# Side-chain changes in a minibinder against flavodoxin

Target, flavodoxin: MKTLVVVYSRTGNTLSVAKRIANELDVDLEVIEDKTKRKGILGFLRSGYESVRKKVPAIVEPKHNPKDFDLVIIGTPIWAGGMSSPVRAYLLRFRGQFRHVAFFATSAGGGHDKALGEMAELAAAKPLAKVDISLNQLRSGNRVEPLRIFIEAIRSQKL

Starting binder: SDRDERLRILLEAFAGYVAENPGLSEDEARRAFLEAARVYGRRLDPSDPSLLDEAMAVFRRVRR

Here is the predicted structure of the unmutated complex.
């Protein structure tokens, strides 16, 4: 099963999860690049606003086409309860072009199934697996059991 | 409500900013929060001391 991991990350937490998934599955990783300045307190504020208002920012054209893959695994940080606006832009850009998808999210507190459900609607594809991982789980150094379960679910689907 | 939504966004943005900037002093964090509150929190009362107290509690929690 030809698989691509796609991620947006502002602070590196979501990227670190994406790198672990790509390494464990031995697959390529693409990072979504957007043109919006998101540093500093006003950049963080803009980012939260964009998520709440469901804005679609300009992104750099991705290098990979989802049509060339059997599975695209898409990761987002959670901003103000929703997917990051660059991931929204990515999903809309390629809506209807995904064969299979899986989703992961990073959040301060977890419990963002609604955001993961919205990603499915935008992608026009039902995910094979989805997971929301809290920053506390990542920072504690504990084994990230939800991530292990997510990766195993994907491996099982390759039958 | 719009007020609750704005407060949530403001505090989440502040928490993320503090987390990304480990060298940020308490005074710098306070100034950054007040700047963000002026821009985004116009339906919040920025002179309300409980608002800044809540923000600084977030700062200390993140910095711990």
């Amino acid at each position: 099963m030809k698989t691509l991991v796609v991620v947006y990350s502002r602070t590196g937490n979501t990227l670190s999860v994406a790198k672990r998934i790509a390494n464990e599955l031995d697959v390529d990783l693409e990072v979504i690049e957007d043109k919006t300045k998101r540093k500093g307190i006003l950049g963080f504020l803009r980012s939260g606003y964009e998520s709440v208002r469901k804005k679609v920012p300009a992104i750099v054209e991705p290098k990979h086409n989802p049509k060339d893959f059997d599975l695209v695994i898409i990761g987002t940080p959670i901003w103000a309860g929703g997917m990051s606006s660059p991931v929204r832009a990515y999903l809309l850009r390629f809506r209807g072009q995904f064969r299979h998808v899986a989703f992961f999210a990073t959040s301060a507190g977890g419990g963002h199934d609604k955001a993961l459900g919205e990603m499915a609607e935008l992608a026009a594809a039902k995910p094979l697996a989805k997971v929301d991982i809290s920053l506390n789980q990542l920072r504690s150094g504990n084994r990230v059991e939800p991530l292990r379960i997510f990766i195993e679910a994907i491996r099982s689907q390759k039958l | 409500s719009d007020r609750d939504e704005r407060l949530r966004i403001l505090l989440e943005a502040f928490a993320g900013y503090v987390a990304e900037n480990p060298g940020l002093s308490e005074d710098e964090a306070r100034r950054a929060f007040l700047e963000a509150a002026r821009v985004y929190g116009r339906r919040l009362d920025p002179s309300d001391p409980s608002l800044l107290d809540e923000a600084m509690a977030v700062f200390r929690r993140v910095r711990r």

Every structure and every shift in binding described here came from prediction, not measurement.

## Step 1: p.Glu5Lys

The change p.Glu5Lys left predicted binding about the same. Glu5, in the binder's first helix, had rested against target Val52, whereas lysine found no lasting partner. Binder Ile9 and Ala13 lost contacts while Tyr40 gained target Leu42, perhaps in compensation. The starting design remained the running best.

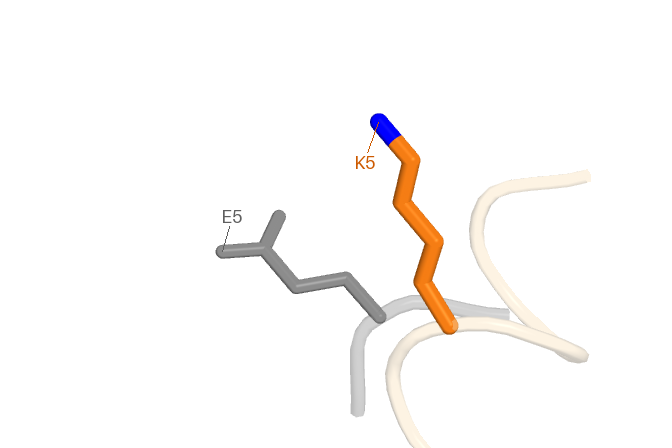
The p.Glu5Lys site, old binder overlaid on the new pose, with the old side chain gray, the new orange, and no target residue (otherwise blue) near enough to draw. Throughout, dashed lines are the polar contacts of just the one model drawn; only those that persist from model to model count as bonds in the text.

## Step 2: p.Glu5Lys/p.Ala36Leu

Together, p.Glu5Lys/p.Ala36Leu were predicted to weaken binding and were dropped. Ala36, in the binder's second helix, had lain against target Ile41. Since Lys5 alone was tolerated, crowding by leucine seemed the likelier cause, though the variant could not be placed reliably.

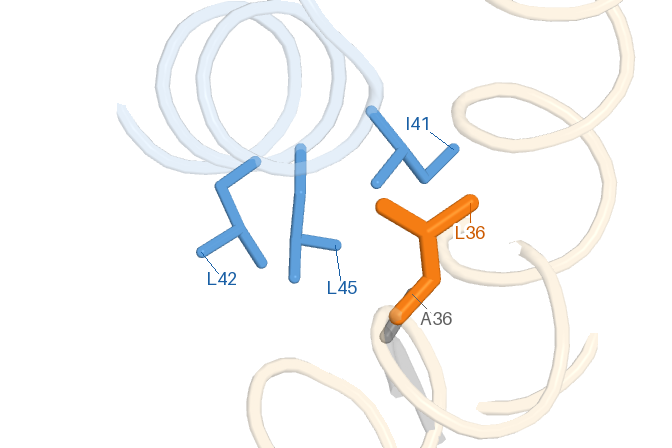
The p.Ala36Leu change overlaid on the earlier pose, with target Ile41, Leu42 and Leu45.

## Step 3: p.Gly16Tyr/p.Ala19Gln

Weaker binding was predicted for p.Gly16Tyr/p.Ala19Gln, and neither was kept. In the binder's first helix, Gly16 had grazed target Phe44, and Ala19 target Arg139. The larger replacements may not have fitted, but the binding geometry was too uncertain to tell.

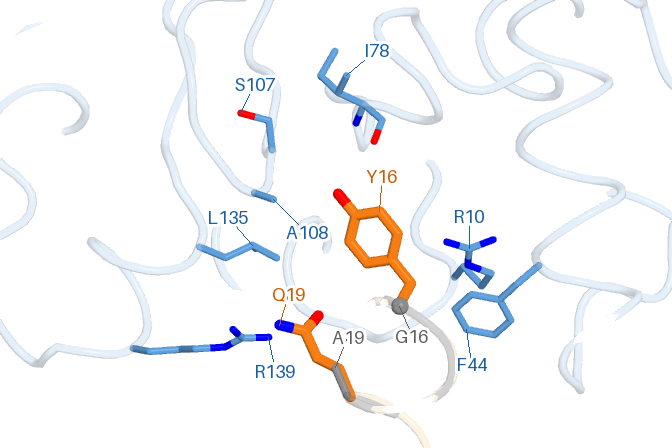
The p.Gly16Tyr/p.Ala19Gln changes overlaid on the earlier pose, with target residues including Phe44 and Arg139.

## Step 4: p.Tyr17Trp

The change p.Tyr17Trp was predicted to weaken binding and was discarded. Binder Tyr17 had nestled against target Gly40, Ile41 and Phe44, where a loop meets a helix. The broader indole may have been too large for this spot, although no dependable pose emerged to confirm it.

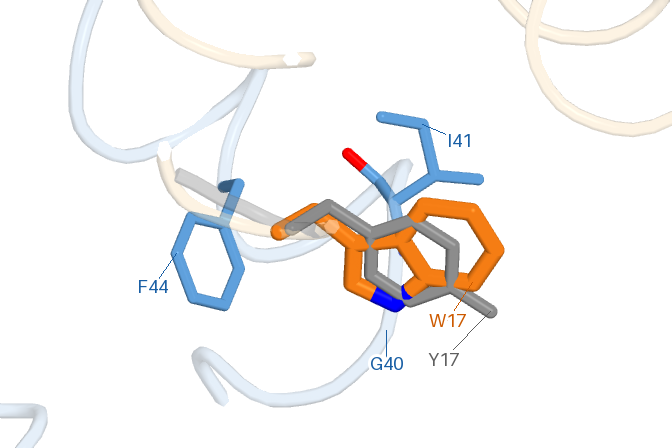
The p.Tyr17Trp change overlaid on the earlier pose, with target Gly40, Ile41 and Phe44.

## Step 5: p.Ser1Met/p.Glu12Tyr

The pair p.Ser1Met/p.Glu12Tyr was predicted to strengthen binding and entered the running best. At the binder's N-terminus, methionine reached target Tyr49 and Arg53, where serine had held nothing steadily. Binder Glu12 had touched only target Ala80; tyrosine added Phe44, Gly48 and Trp79, hydrogen-bonding to the last. Binder Glu35 lost target Leu42. Both changes plausibly buried more surface, and neither could be credited alone.

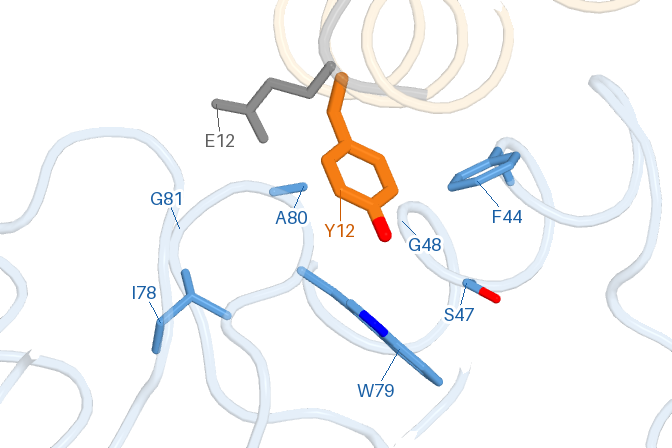
The p.Glu12Tyr change among target residues including Phe44, Gly48, Trp79 and Ala80.

## Step 6: p.Ser47Arg

Predicted binding strengthened with p.Ser47Arg, which was carried forward. Neither side chain at this binder loop position engaged the target consistently, so the contacts did not explain the gain.

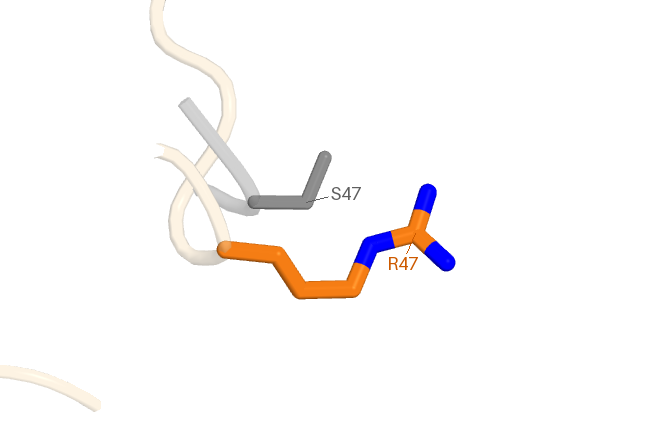
The p.Ser47Arg site, with no target residue near enough to draw.

## Step 7: p.Gly16Glu

The change p.Gly16Glu was predicted to strengthen binding and joined the running best. Where glycine had only brushed target Phe44, glutamate lay against Phe44 and Trp79 and hydrogen-bonded to the Ala80 backbone. Binder Tyr12 gave up its own contact with Phe44. Glutamate probably suited the site because its methylene groups could line the aromatic rings while its carboxylate reached the backbone.

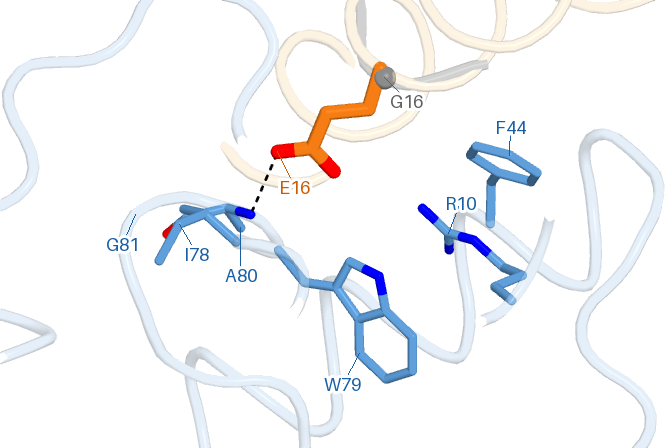
The p.Gly16Glu change, old binder overlaid on the new pose, with target residues including Phe44, Trp79 and Ala80.

## Step 8: p.Ala13Leu/p.Glu16Gly

Combining p.Ala13Leu/p.Glu16Gly was predicted to weaken binding greatly, and the running best stood. Binder Ala13 had sat against target Phe44 and Leu45. The variant enlarged it while removing the glutamate that bonded to target Ala80. Either could have hurt, and no trustworthy pose was obtained.

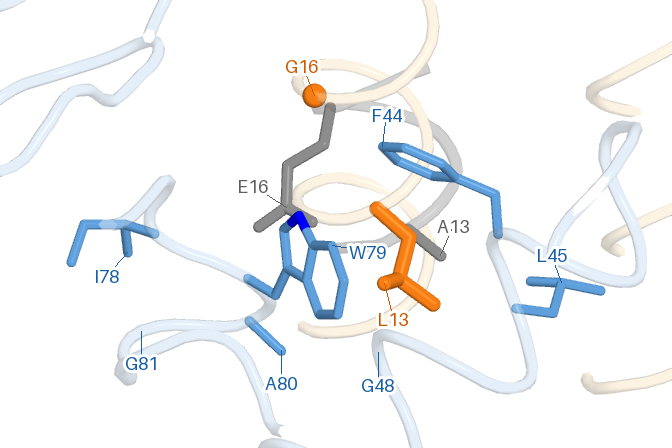
The p.Ala13Leu/p.Glu16Gly changes, with target residues including Phe44, Leu45, Trp79 and Ala80.

## Step 9: p.Tyr12Lys/p.Tyr40Phe

Stronger binding was predicted for p.Tyr12Lys/p.Tyr40Phe, and both were retained. By now binder Tyr12 touched only target Ala80, as did lysine, suggesting that the ring had become dispensable once Glu16 arrived. In the binder's second helix, Phe40 kept target Leu45 but lost Tyr49. Shedding a hydroxyl may have suited that nonpolar neighbor, but the contacts did not show which change helped.

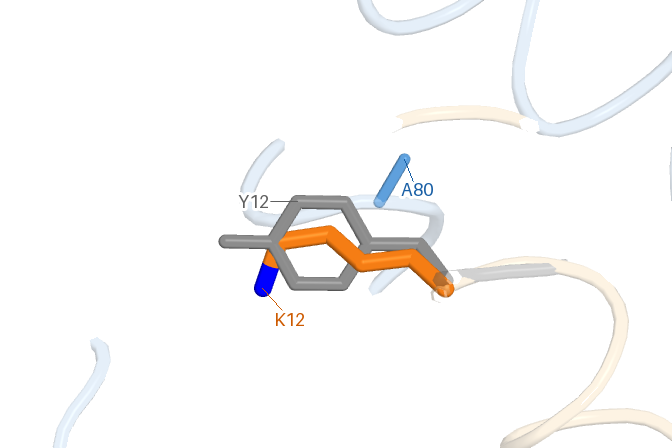
The p.Tyr12Lys change beside target Ala80.

## Step 10: p.Ala13Leu

On its own, p.Ala13Leu was predicted to weaken binding sharply and was rejected. Leucine kept target Leu45 but lost Phe44. Further away, binder Met1, Glu5 and Ile9 parted from target Tyr49, Val52 and Gly48, respectively. Such spreading losses suggested that leucine wedged the first helix away from a surface with room for little more than a methyl group.

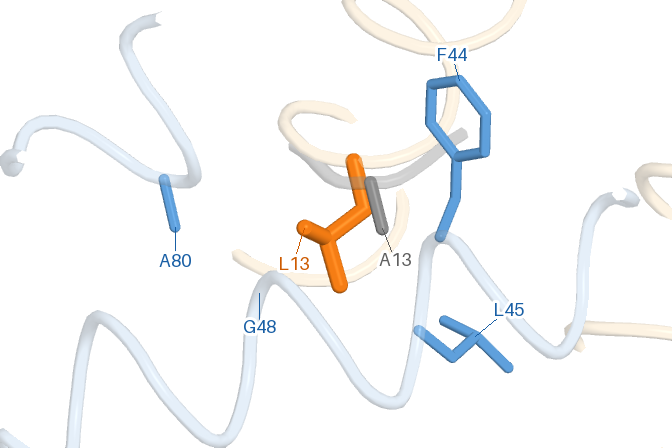
The p.Ala13Leu change with target Phe44, Leu45, Gly48 and Ala80.

## Step 11: p.Ala29Gly

The change p.Ala29Gly made no appreciable difference to predicted binding and was not adopted. This position in the binder's second helix had no persistent target contact with either residue.

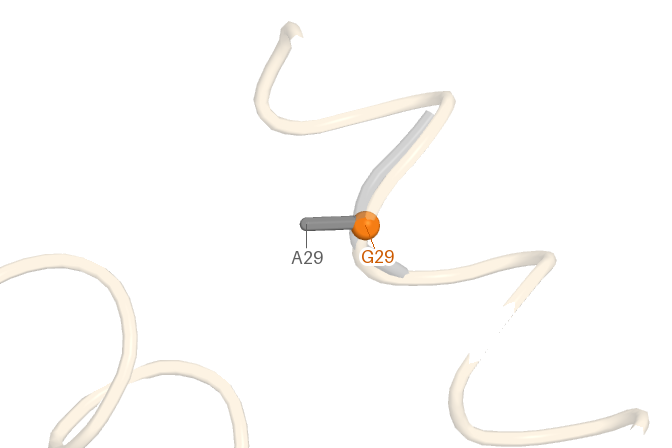
The p.Ala29Gly site, with no target residue within drawing range.

## Step 12: p.Ala13Leu/p.Glu35Asp

Much weaker binding was predicted for p.Ala13Leu/p.Glu35Asp, and the pair was set aside. The losses of step 10 recurred, and the shorter binder Asp35 no longer held target Leu42. Binder Ala19, Pro22 and Ala36 newly met target Ala108, Arg139 and Leu45, respectively, which probably reflected a shifted binder more than a better fit. Leu13 was the likely cause, given its effect alone.

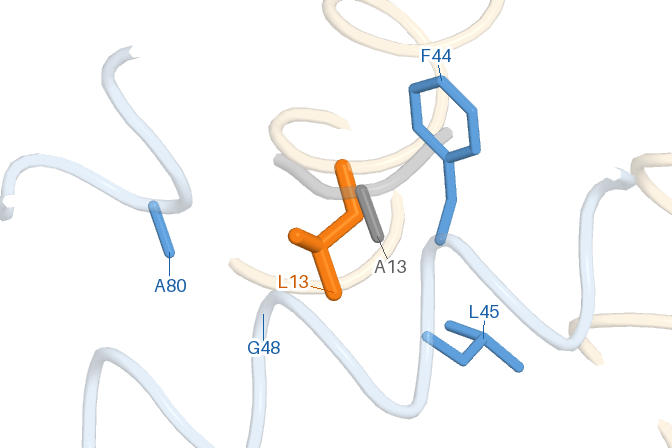
The p.Ala13Leu change in this pair, with target Phe44, Leu45, Gly48 and Ala80.

## Step 13: p.Val39Glu

With p.Val39Glu, predicted binding was essentially unchanged, so valine stayed. Val39, in the binder's second helix, had touched target Leu42, and glutamate reached Leu45 as well. The cost of placing a charge beside leucines may have offset the added contact.

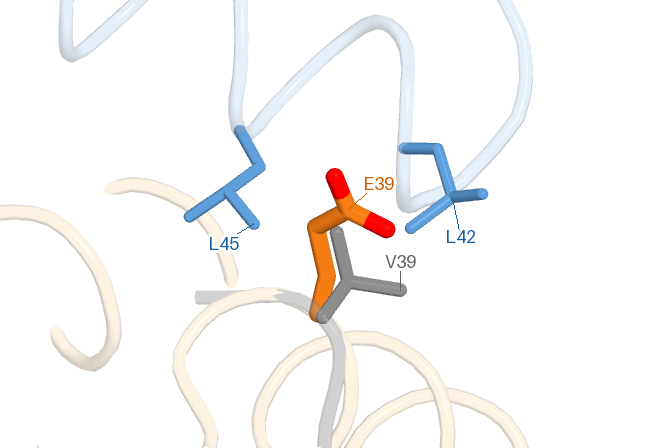
The p.Val39Glu change beside target Leu42 and Leu45.

## Step 14: p.Ile9Tyr

The change p.Ile9Tyr was predicted to weaken binding severely and was dropped. Binder Ile9 had fitted against Gly48, Tyr49 and Val52 on a target helix. Tyrosine traded Val52 for Leu45 and hydrogen-bonded to the target backbone at Leu45 and Tyr49. However, binder Met1, Glu5 and Ala13 lost target Tyr49, Val52 and Phe44, respectively. The ring's bulk apparently cost more than its hydrogen bonds repaid.

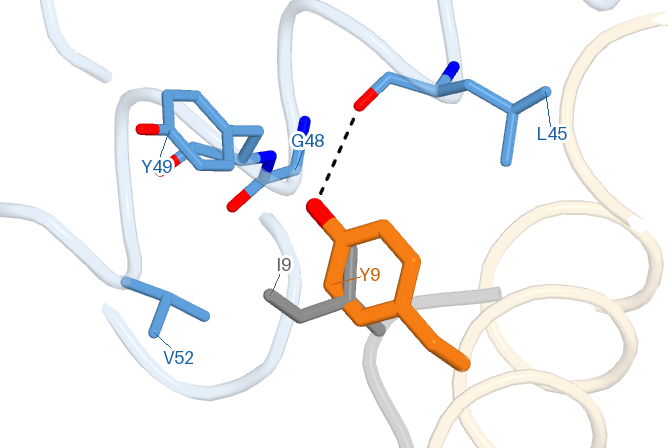
The p.Ile9Tyr change with target Leu45, Gly48, Tyr49 and Val52.

## Step 15: p.Ile9Leu

Predicted binding held roughly level with p.Ile9Leu, and isoleucine was kept. Leucine also traded target Val52 for Leu45, and binder Glu5 and Ala13 lost the same contacts as with tyrosine, though Met1 stayed engaged. The site seemed to tolerate different branching at the same aliphatic size.

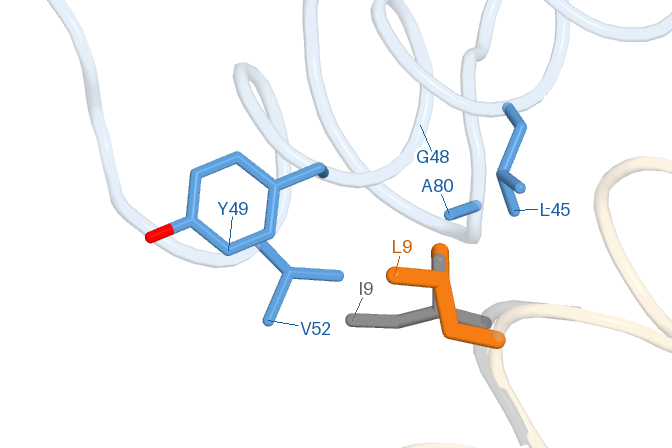
The p.Ile9Leu change with target Leu45, Gly48, Tyr49, Val52 and Ala80.

## Step 16: p.Ile9Leu/p.Pro49Glu

The pair p.Ile9Leu/p.Pro49Glu was predicted to leave binding much as it was, and was not carried forward. Binder Leu9 behaved as before, while Met1 additionally reached target Val52. Position 49, in the binder's third helix, had no stable target partner as either proline or glutamate.

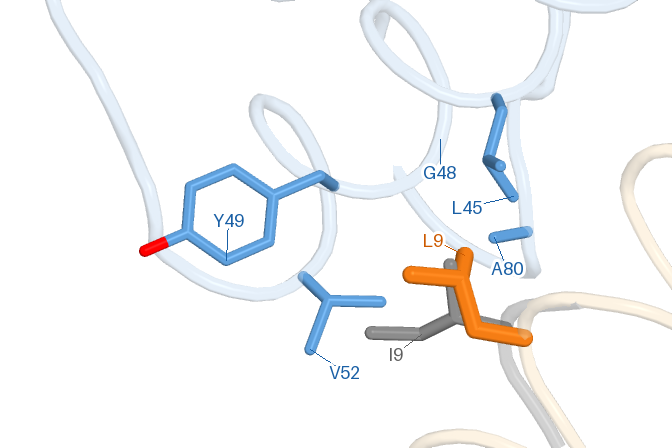
The p.Ile9Leu change in this pair, with target Leu45, Gly48, Tyr49, Val52 and Ala80.

## Step 17: p.Glu20Gln

The change p.Glu20Gln was predicted to weaken binding, so glutamate remained. Binder Glu20 had formed a salt bridge with target Arg10, hydrogen-bonded to Thr11 and leaned on Phe44. Glutamine preserved the latter interactions and added target Leu135, but lost the salt bridge, while binder Ala36 slipped off target Ile41. With side chains so alike in size, the charge was probably what mattered.

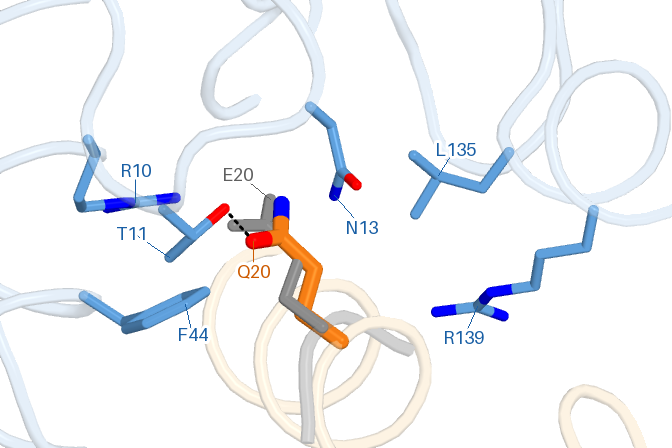
The p.Glu20Gln change among target residues including Arg10, Thr11, Phe44 and Leu135.

## Step 18: p.Glu16Asn/p.Phe33Leu

Predicted binding weakened with p.Glu16Asn/p.Phe33Leu, and neither was kept. Binder Asn16 still touched target Phe44, but lost Trp79 and bonded to the backbone of Ile78 instead of Ala80. Shorter reach or lost charge could have accounted for the result. Binder position 33 made no regular target contact, yet leucine there might have affected the binder's own fold.

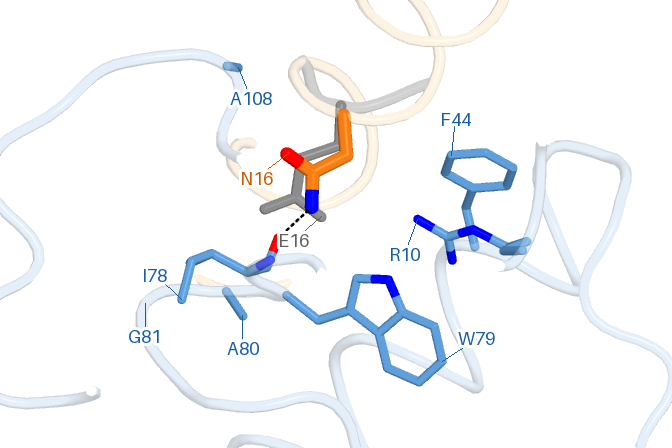
The p.Glu16Asn change among target residues including Phe44, Ile78, Trp79 and Ala80.

## Step 19: p.Glu35Asp/p.Arg42Gly

No real shift in binding was predicted for p.Glu35Asp/p.Arg42Gly, and the running best stood. Binder Asp35 only skimmed target Leu42, which glutamate had contacted more fully, and binder Ala13 lost target Phe44. Binder loop position 42 had no steady partner before or after. This tolerance of Asp35 further implicated Leu13 in step 12.

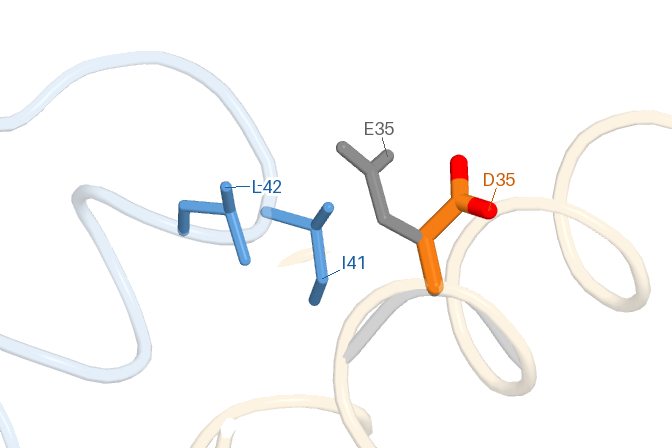
The p.Glu35Asp change beside target Ile41 and Leu42.

## The final design and what flavodoxin asks of a binder

The best design overall came from step 9: MDRDERLRILLKAFAEYVAENPGLSEDEARRAFLEAARVFGRRLDPRDPSLLDEAMAVFRRVRR

It carried p.Ser1Met/p.Glu12Lys/p.Gly16Glu/p.Tyr40Phe/p.Ser47Arg and was predicted to bind far more strongly than the start, with a confidently modelled interface.

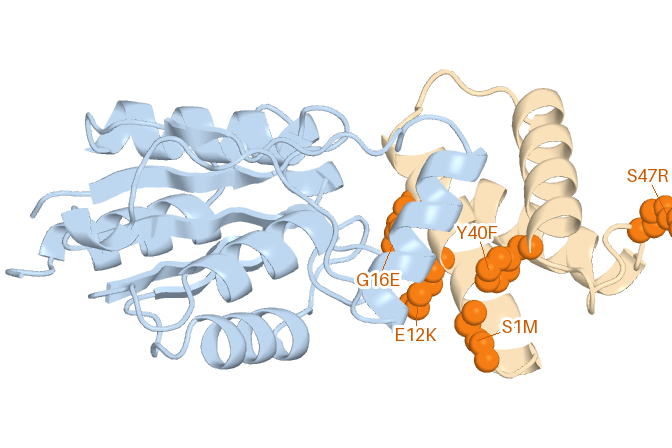
The final complex, with the target pale blue, the binder pale orange and side chains differing from the start as orange spheres.

The predictions favored a first helix seated closely along the target's nonpolar surface from Ile41 to Val52. That meant a medium aliphatic residue at binder position 9, a small alanine at 13 and tyrosine at 17. Glutamates supplied the polar anchors: binder Glu16 reached target Trp79 and the Ala80 backbone, and binder Glu20 paired with target Arg10 and Thr11.

The binder's second helix covered target Ile41, Leu42 and Leu45, with latitude at binder positions 35 and 39. Binder Met1, Lys12 and Phe40 were favored only as parts of paired changes, and Arg47 for no visible reason.

Above all, the predictions disfavored added bulk at binder positions 9 and 13 and, less certainly, at 17 and 36. They also argued against giving up either anchoring glutamate. New contacts counted for little when the close fit of the first helix was lost.